# Trial by trial: reshaping a minibinder against chloramphenicol phosphotransferase

The target is chloramphenicol phosphotransferase.

Target sequence: MNGNVIILNGASSAGKTTLSRCLQSTFSEVYLVCSLDAFWNMTPYDIPAGSKNFPNMKLALAKSVKALAETGHNVIVDIVFCGEKTYREMTSELSQLNLTLVKVECSLEELEKRELARGNRKVGLASSQYESVHRGVLYDLTVNTEKYSPEQCAQAILDSMD

Starting binder: MSEEAEELYEEFLKKLDEIFSEAYKGSSKDIDSLYEALEDFLEELKEKFEDFPDLYDELIEIMYFRLRRFRKRQ

Folding the sequences together gives this model.
Amino acid sequence: MNGNVIILNGASSAGKTTLSRCLQSTFSEVYLVCSLDAFWNMTPYDIPAGSKNFPNMKLALAKSVKALAETGHNVIVDIVFCGEKTYREMTSELSQLNLTLVKVECSLEELEKRELARGNRKVGLASSQYESVHRGVLYDLTVNTEKYSPEQCAQAILDSMD
Amino acid sequence: MSEEAEELYEEFLKKLDEIFSEAYKGSSKDIDSLYEALEDFLEELKEKFEDFPDLYDELIEIMYFRLRRFRKRQ
Repeated sequence: MNGNVIILNGASSAGKTTLSRCLQSTFSEVYLVCSLDAFWNMTPYDIPAGSKNFPNMKLALAKSVKALAETGHNVIVDIVFCGEKTYREMTSELSQLNLTLVKVECSLEELEKRELARGNRKVGLASSQYESVHRGVLYDLTVNTEKYSPEQCAQAILDSMD
Repeated sequence: MSEEAEELYEEFLKKLDEIFSEAYKGSSKDIDSLYEALEDFLEELKEKFEDFPDLYDELIEIMYFRLRRFRKRQ
């Protein structure tokens, strides 16, 4: 029997990492976390930008999540979409699975505050992601990490599932 | 992806490589120079990729990841 897949899509500082941990604690069943950051962290420090690894990393993540789910593992996916392009790639790879796609919402102002607190000076990272991350994406559920606690967001996700 | 979009994308990937290569050669005191270069990069990116929003977003993601990785080493 295939495992369940929950995709958390939102901007980099939207609180997906904290929410992922909270989901793992909230579910009675074991959920694994697969994050795009973890895949990038497998590369050496000095990877050239022109490396084939950059364009294929999201595809590698999608195929890995598929393999985990098809072997019976429940998976939480922590990712930042490039809008509709990433949405279509992920849903195509995962089309035969029980997939819950969650919008992790956070205002641009709050994202910018969180970026500054992380030591990322104003280079416009939050702003540049905010316009694209959700464009053309159809979600099963929205949670707001600015207005609700991680526990409240995790419970809302649990309640949305059969 | 068109040949024009591919050439522009590859050009900007090379710009990122140059920016971070210089940052890795410098001391930790070069962090302000890195941010200035990234601000210039972002400004040019917005201008050149107006017609290629998906590629704009990908380059932002790569830049963000490389910046995070650079800061973790410091």

All structures here are models, and every effect on binding comes from a computed judgement of the interface; nothing has been measured at the bench.

## 1. Asp17 to Trp with Arg69 to His

Two replacements go into the starting binder. Asp17, on helix 1, only grazes the target's loop from Ile47 to Gly50. Arg69, on helix 3, hydrogen-bonds to the target's Thr43 and to the backbone of its Trp40 and Pro44, and packs against its Tyr45.

Against the target, the double variant is predicted to perform about on par with the template, which stays as it was.

Trp17 now packs on the target's Ile47, Pro48 and Ala49 and hydrogen-bonds to the backbone of Ile47. His69 keeps Tyr45 and hydrogen-bonds to Asn41, but loses Arg69's other hydrogen bonds. Perhaps the aromatic surface gained at 17 offsets the reach lost at 69; the pair is not separated.

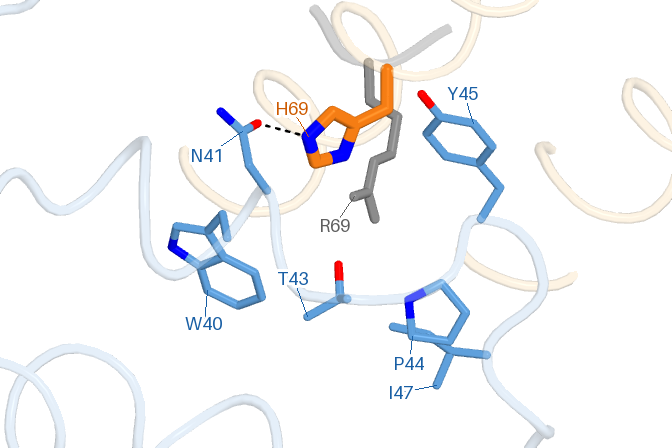
Binder Arg69 to His, with the old side chain in gray, the new one in orange and the target's Trp40, Asn41, Thr43, Pro44, Tyr45 and Ile47 in blue. In every panel, a dashed line is a polar contact in that particular model; the text follows the consensus of the predictions, so the two can differ.

## 2. Tyr64 to Asp

Tyr64 sits on helix 3, where it hydrogen-bonds to the target's Glu115 and packs on its Leu125.

Consider Tyr64 to Asp on its own: relative to the template, the predicted affinity for the target is raised. The variant becomes the new template.

Asp64 still packs on Leu125 but now hydrogen-bonds to the target's Asn120. Elsewhere, Lys14 comes to rest on the target's Ala49 and Ser21 hydrogen-bonds to its Asp46. A likely reason is that a small, charged side chain suits this polar spot better than a bulky phenol does.

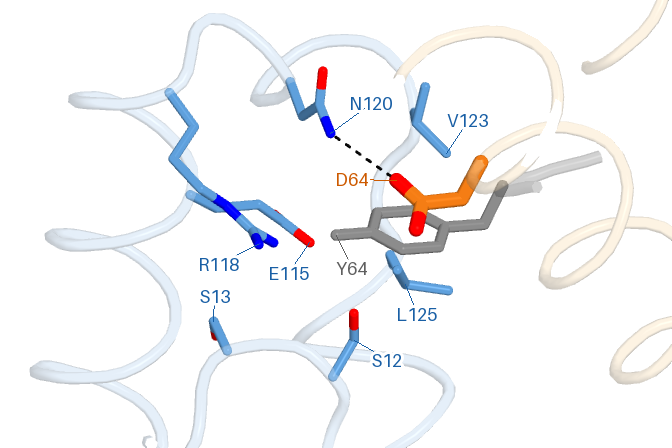
Binder Tyr64 to Asp, beside the target's Ser12, Ser13, Glu115, Arg118, Asn120, Val123 and Leu125.

## 3. Glu58 to Lys

In the template, Glu58 on helix 3 packs on the target's Cys82, in a neighborhood that also holds the target's Lys85.

Glu58 to Lys, judged against the target: a large predicted loss in affinity. The template is unchanged.

The model cannot place Lys58 reliably, so no new contact can be credited to it. The probable problem is charge: the replacement brings a positive side chain to a positively charged part of the target.

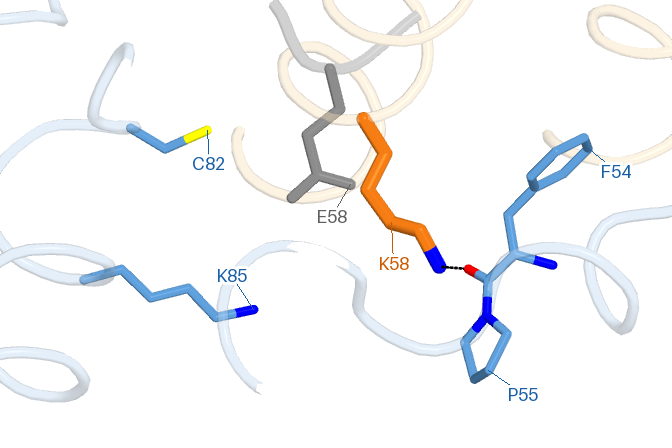
Binder Glu58 to Lys, beside the target's Phe54, Pro55, Cys82 and Lys85.

## 4. Arg68 to Thr

Arg68, on helix 3, forms a salt bridge with the target's Asp37, although it also lies near the like-charged Arg118.

Following Arg68 to Thr, the binder is predicted to bind the target more weakly, so the template stays.

Thr68 makes no lasting contact with the target. Binder Glu39 picks up a salt bridge with the target's Arg121, but that does not rescue the design. The simplest inference is that Thr, short and uncharged, cannot replace the ionic partner that Asp37 loses.

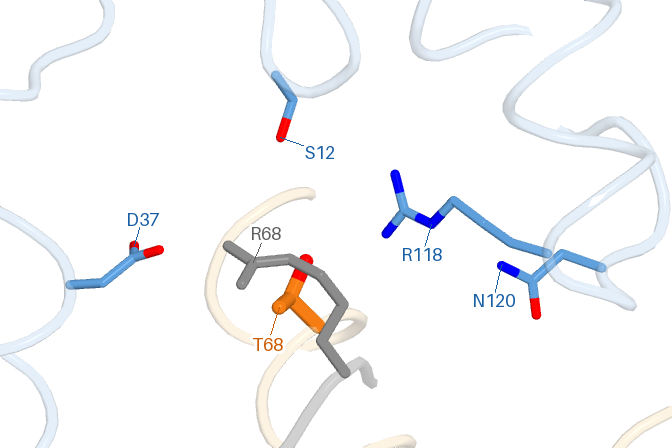
Binder Arg68 to Thr, beside the target's Ser12, Asp37, Arg118 and Asn120.

## 5. Lys46 to Arg with Phe65 to Met

Lys46, on helix 2, has no lasting contact with the target. Phe65, on helix 3, packs on the target's Trp40, Asn41 and Phe54.

The thing to know about this pair is that it is predicted to strengthen the interaction with the target. Both replacements are carried forward.

Arg46 gains a hydrogen bond to the target's Ser128, while Met65 keeps Trp40 and Phe54 but drops Asn41. The whole binder also shifts, bringing Leu13 and Leu16 onto the target's Ala49. Met's flexibility may help it fit between the aromatic rings, but nothing here separates its effect from that of Arg46.

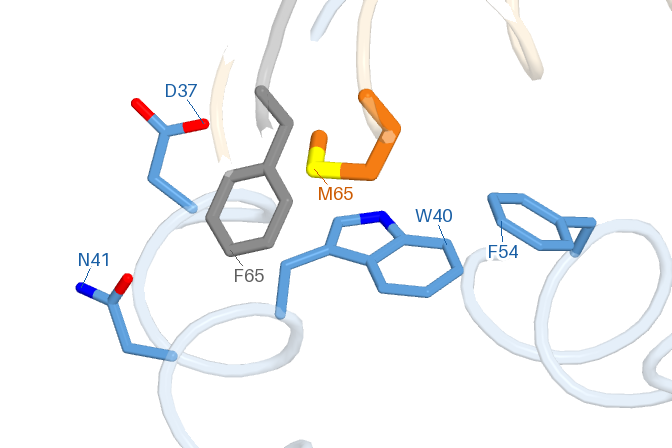
Binder Phe65 to Met, beside the target's Asp37, Trp40, Asn41 and Phe54.

## 6. Met65 to Leu

The new Met65 is replaced in turn. It packs on the target's Trp40 and Phe54.

Engineered into the template, Met65 to Leu is predicted to loosen binding to the target by a wide margin. Met65 stays.

Leu65 touches the same two aromatic residues. Around it, Arg66 no longer packs on Phe54, and Arg69 exchanges its hydrogen bond to the target's Asn41 for one to the backbone of Pro44. These changes are modest, and they do not explain so large a drop.

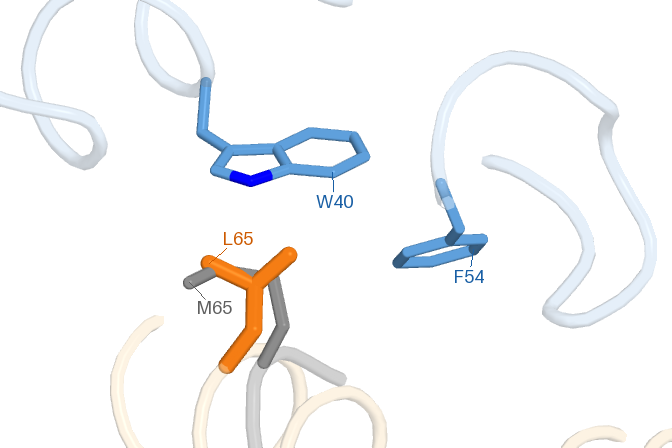
Binder Met65 to Leu, beside the target's Trp40 and Phe54.

## 7. Glu58 to Asp, Glu61 to Val, Arg69 to Gln and Arg73 to His

All four replacements are on helix 3. Glu58 forms a salt bridge with the target's Lys85, and Glu61 forms one with the target's Lys58 while packing on it and on Cys82. Arg69 packs on the target's Trp40 and Tyr45 and hydrogen-bonds to Asn41 and the backbone of Thr43. Arg73 packs on Tyr45.

Against the target, the quadruple variant is predicted to perform better than the template, and it takes over that role.

Asp58 now pairs with the target's Lys58 and packs on Phe54. Val61 packs on Phe54 and Cys82. Gln69 hydrogen-bonds to Trp40, keeps the one to the backbone of Thr43 and still packs on Tyr45, as does His73. One plausible reading is that Asp58 takes over the pairing with Lys58, freeing position 61 for a greasy side chain. No single replacement can claim the gain.

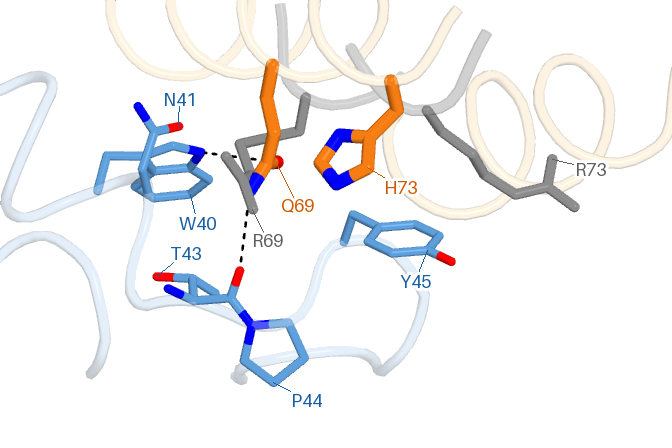
Binder Arg69 to Gln and Arg73 to His, beside the target's Trp40, Asn41, Thr43, Pro44 and Tyr45.

## 8. Glu39 to Lys with Arg68 to Lys

Glu39, on helix 2, forms a salt bridge with the target's Arg121 and packs on its Val123. Arg68 holds its salt bridge with the target's Asp37.

Consider the two together: relative to the template, the predicted affinity for the target is far lower. Neither is kept.

Lys39 packs on the target's Lys122 and has no salt bridge. Lys68 keeps Asp37 and adds a hydrogen bond to the target's Ser12. Losing the ionic pair with Arg121 may contribute, though the trial cannot divide the blame.

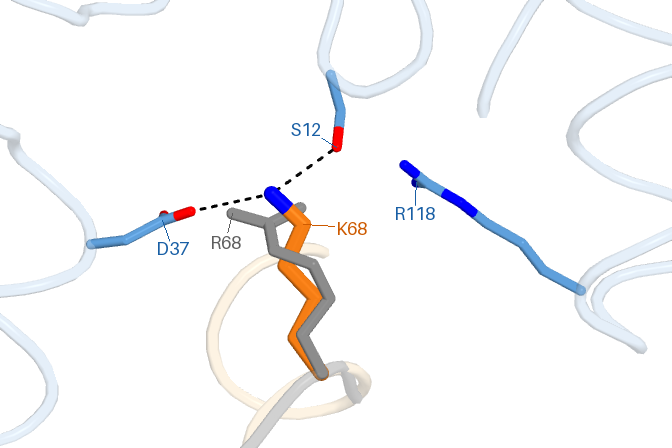
Binder Arg68 to Lys, beside the target's Ser12, Asp37 and Arg118.

## 9. Leu42 to Ile with Arg68 to Lys

Arg68 to Lys returns with a different partner. Leu42, on helix 2, packs on the target's Val123 and Gly124, and Arg68 again pairs with Asp37.

Leu42 to Ile plus Arg68 to Lys, judged against the target: a large predicted loss in affinity. The template holds.

Ile42 packs on the same residues as Leu42. Lys68 keeps Asp37 and gains a hydrogen bond to Ser12, while Asp64 loses its hydrogen bond to the target's Gln129. The contacts look too well preserved to account for the size of the loss.

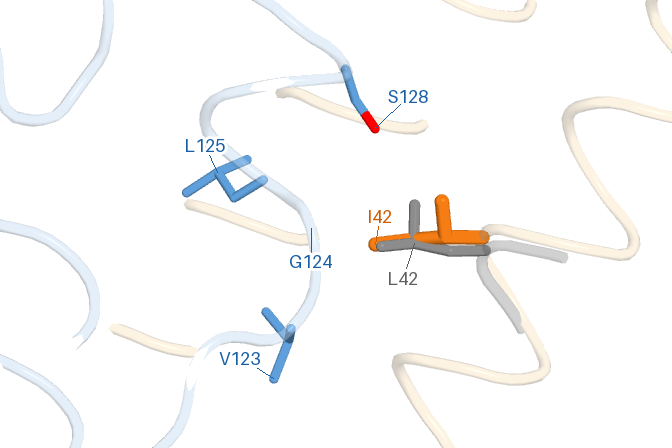
Binder Leu42 to Ile, beside the target's Val123, Gly124, Leu125 and Ser128.

## 10. Tyr9 to Met, Glu36 to Gln, Asp58 to Phe and His73 to Gly

Tyr9, on helix 1, packs on the target's Ser51. Glu36, on helix 2, barely reaches Arg121. On helix 3, Asp58 pairs with the target's Lys58 and packs on Phe54, and His73 packs on Tyr45.

Following these four replacements, the binder is predicted to bind the target much more weakly. The template is unchanged.

Phe58 packs on the target's Phe54, Pro55 and Cys82, but Met9, Gln36 and Gly73 make no lasting contact. The added aromatic surface probably does not repay the lost charge pairing with Lys58, though the other three changes may also do harm.

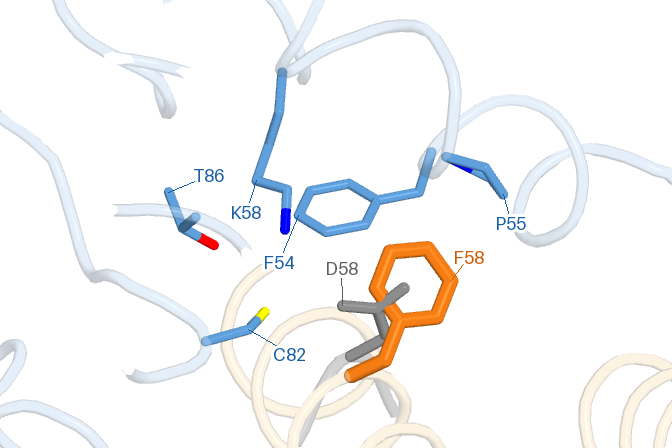
Binder Asp58 to Phe, beside the target's Phe54, Pro55, Lys58, Cys82 and Thr86.

## 11. Arg66 to Gln

Arg66, on helix 3, packs on the target's Trp40 and hydrogen-bonds to the backbone of its Tyr45.

The thing to know about Arg66 to Gln is that it is predicted to weaken the interaction with the target severely. Arg66 stays.

Gln66 still packs on Trp40 but loses the hydrogen bond to Tyr45. Tyr9 and Glu10, over on helix 1, also lose their contacts with the target's Ser51. Gln is shorter than Arg, which may be why it fails to keep the backbone contact.

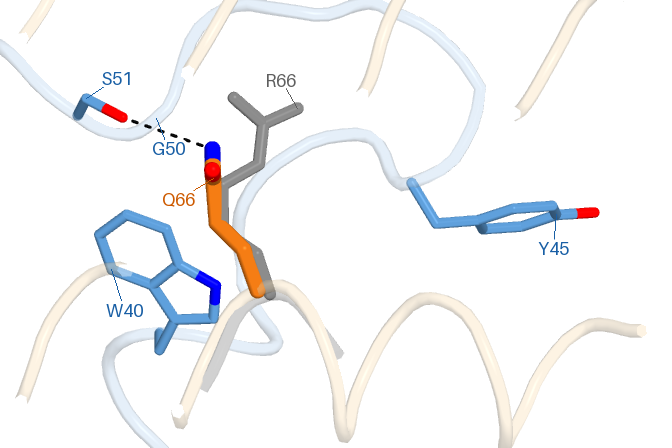
Binder Arg66 to Gln, beside the target's Trp40, Tyr45, Gly50 and Ser51.

## 12. Tyr9 to Arg with Asp57 to Tyr

Tyr9 packs on the target's Ser51. Asp57, on helix 3, forms a salt bridge with the target's Arg135, hydrogen-bonds to Ser132 and packs on Cys82.

Engineered into the template, this pair is predicted to loosen binding to the target greatly. Neither replacement is kept.

Arg9 only brushes the target's Ser51 and Pro55. Tyr57 packs on Cys82 and Ser132, without the salt bridge or the hydrogen bond. Swapping an acid for a neutral ring beside Arg135 is a likely part of the cost, but the two changes are not tested apart.

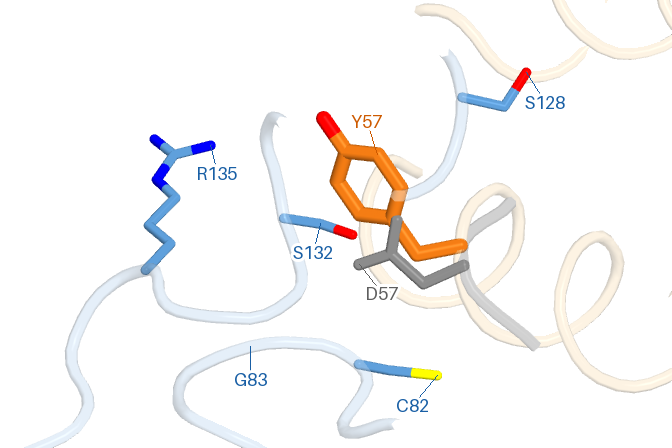
Binder Asp57 to Tyr, beside the target's Cys82, Gly83, Ser128, Ser132 and Arg135.

## 13. Leu42 to Ile with Met65 to Leu

Both replacements have appeared before, but not together. Leu42 packs on the target's Val123 and Gly124; Met65 packs on Leu36, Trp40 and Phe54.

Against the target, this variant is predicted to perform better than the template, and it becomes the new one.

Ile42 keeps both of its neighbors. Leu65 keeps all of its own and also packs on the target's Asp37. Met65 to Leu fell well short in an earlier template, so its effect seems to depend on the surroundings; the contacts do not show which replacement helps here.

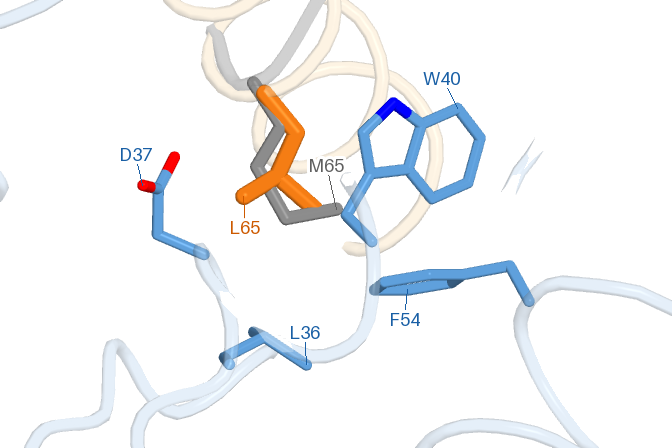
Binder Met65 to Leu, beside the target's Leu36, Asp37, Trp40 and Phe54.

## 14. Leu13 to Ile, Tyr24 to Phe, Glu39 to Lys and Ile62 to Val

Leu13 and Tyr24, on helix 1, pack on the target's Ser51 and Tyr45 respectively. Glu39 packs on Val123, and Ile62, on helix 3, packs on Trp40 and Phe54.

Consider all four at once: relative to the template, the predicted affinity for the target is neither clearly raised nor lowered. The template stays.

Ile13 adds the target's Gly50, Phe24 and Lys39 keep their contacts, and Val62 gives up Trp40. Most of these side chains keep their general character, which may be why so little changes. Glu39 has no salt bridge to lose in this template.

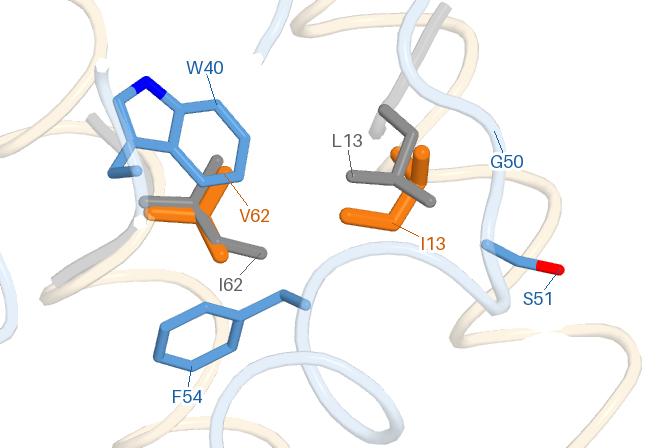
Binder Leu13 to Ile and Ile62 to Val, beside the target's Trp40, Gly50, Ser51 and Phe54.

## 15. Leu65 to Phe, Arg68 to Lys, Arg71 to Tyr and Lys72 to Leu

These four all lie on helix 3. Leu65 packs on the target's Leu36, Asp37, Trp40 and Phe54. Arg68 and Lys72 both pair with Asp37, and Arg71 hydrogen-bonds to Asn120.

The quadruple variant, judged against the target: a large predicted loss in affinity. None of it is carried forward.

Phe65 trades Leu36 for Asn41, and Lys68 keeps its salt bridge. Tyr71 and Leu72 make no lasting contact. Losing a positive partner for Asp37 at position 72 probably hurts, but its share is unknown.

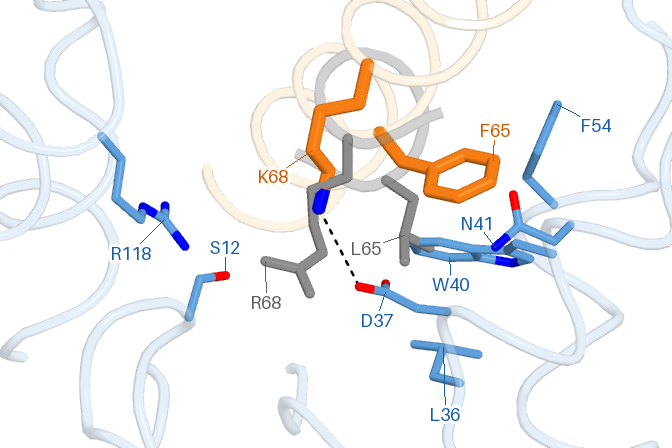
Binder Leu65 to Phe and Arg68 to Lys, beside the target's Ser12, Leu36, Asp37, Trp40, Asn41, Phe54 and Arg118.

## 16. Pro53 to Glu with Arg71 to Lys

Pro53, on helix 3, has no lasting contact with the target. Arg71 hydrogen-bonds to the target's Asn120.

Following this pair, the binder is predicted to bind the target much more weakly, and the template stands.

Glu53 gains a salt bridge with the target's Arg135, and Lys71 keeps the hydrogen bond to Asn120. Tyr9 and Glu10 lose their contacts with Ser51. The local contacts look favorable, so they leave the result unexplained.

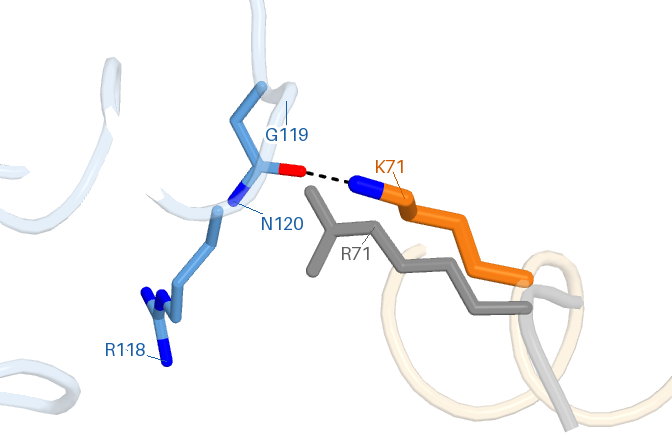
Binder Arg71 to Lys, beside the target's Arg118, Gly119 and Asn120.

## The best design

The best design is the one formed by Leu42 to Ile with Met65 to Leu. It is predicted to bind far more strongly than the starting binder.

Final binder: MSEEAEELYEEFLKKLDEIFSEAYKGSSKDIDSLYEALEDFIEELREKFEDFPDLYDDLIVIMDLRLRQFRKHQ

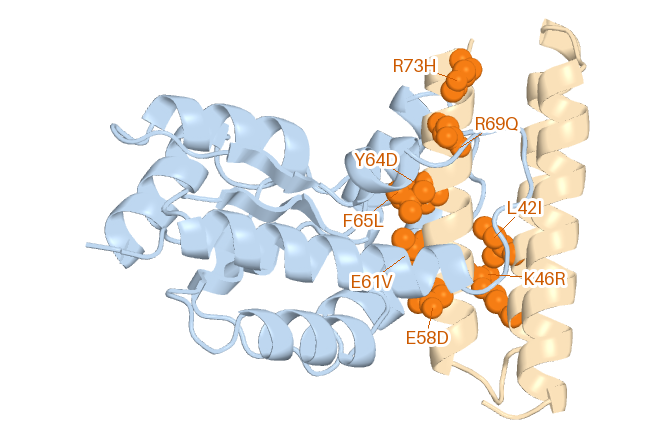
The whole final complex, with the target in pale blue, the binder in pale orange and the side chains that differ from the start as orange spheres.

## What this target wants from a binder

The predictions favor a helix 3 that matches the target's charges. Position 58 suits an acid near the target's Lys58 and Lys85: Asp sits in the best design, Lys alone fails badly, and Phe fails in company. Asp57 faces Arg135 and Ser132, and its one replacement, Tyr, also falls in a losing group.

Facing Asp37, keep Arg68 and Lys72. Thr68 alone is worse; Lys68 appears only in losing groups despite keeping the salt bridge, so treat it with suspicion rather than as proven harmful. Arg66 deserves protection, since Gln alone costs a great deal. At 64, Asp is favored over Tyr.

Around the target's Trp40 and Phe54, position 65 needs a hydrophobic side chain, but the choice between Met and Leu depends on the rest of the design. Val61 and Ile62 add to this greasy patch. On helix 2, position 42 accepts Leu or Ile against Val123 and Gly124.

Avoid reversing charge beside the target's lysines, and avoid trading ionic partners for aromatic bulk. Be careful, too, with changes that look harmless: several losing designs keep most of their local contacts, so a tidy contact picture is not enough to predict a gain.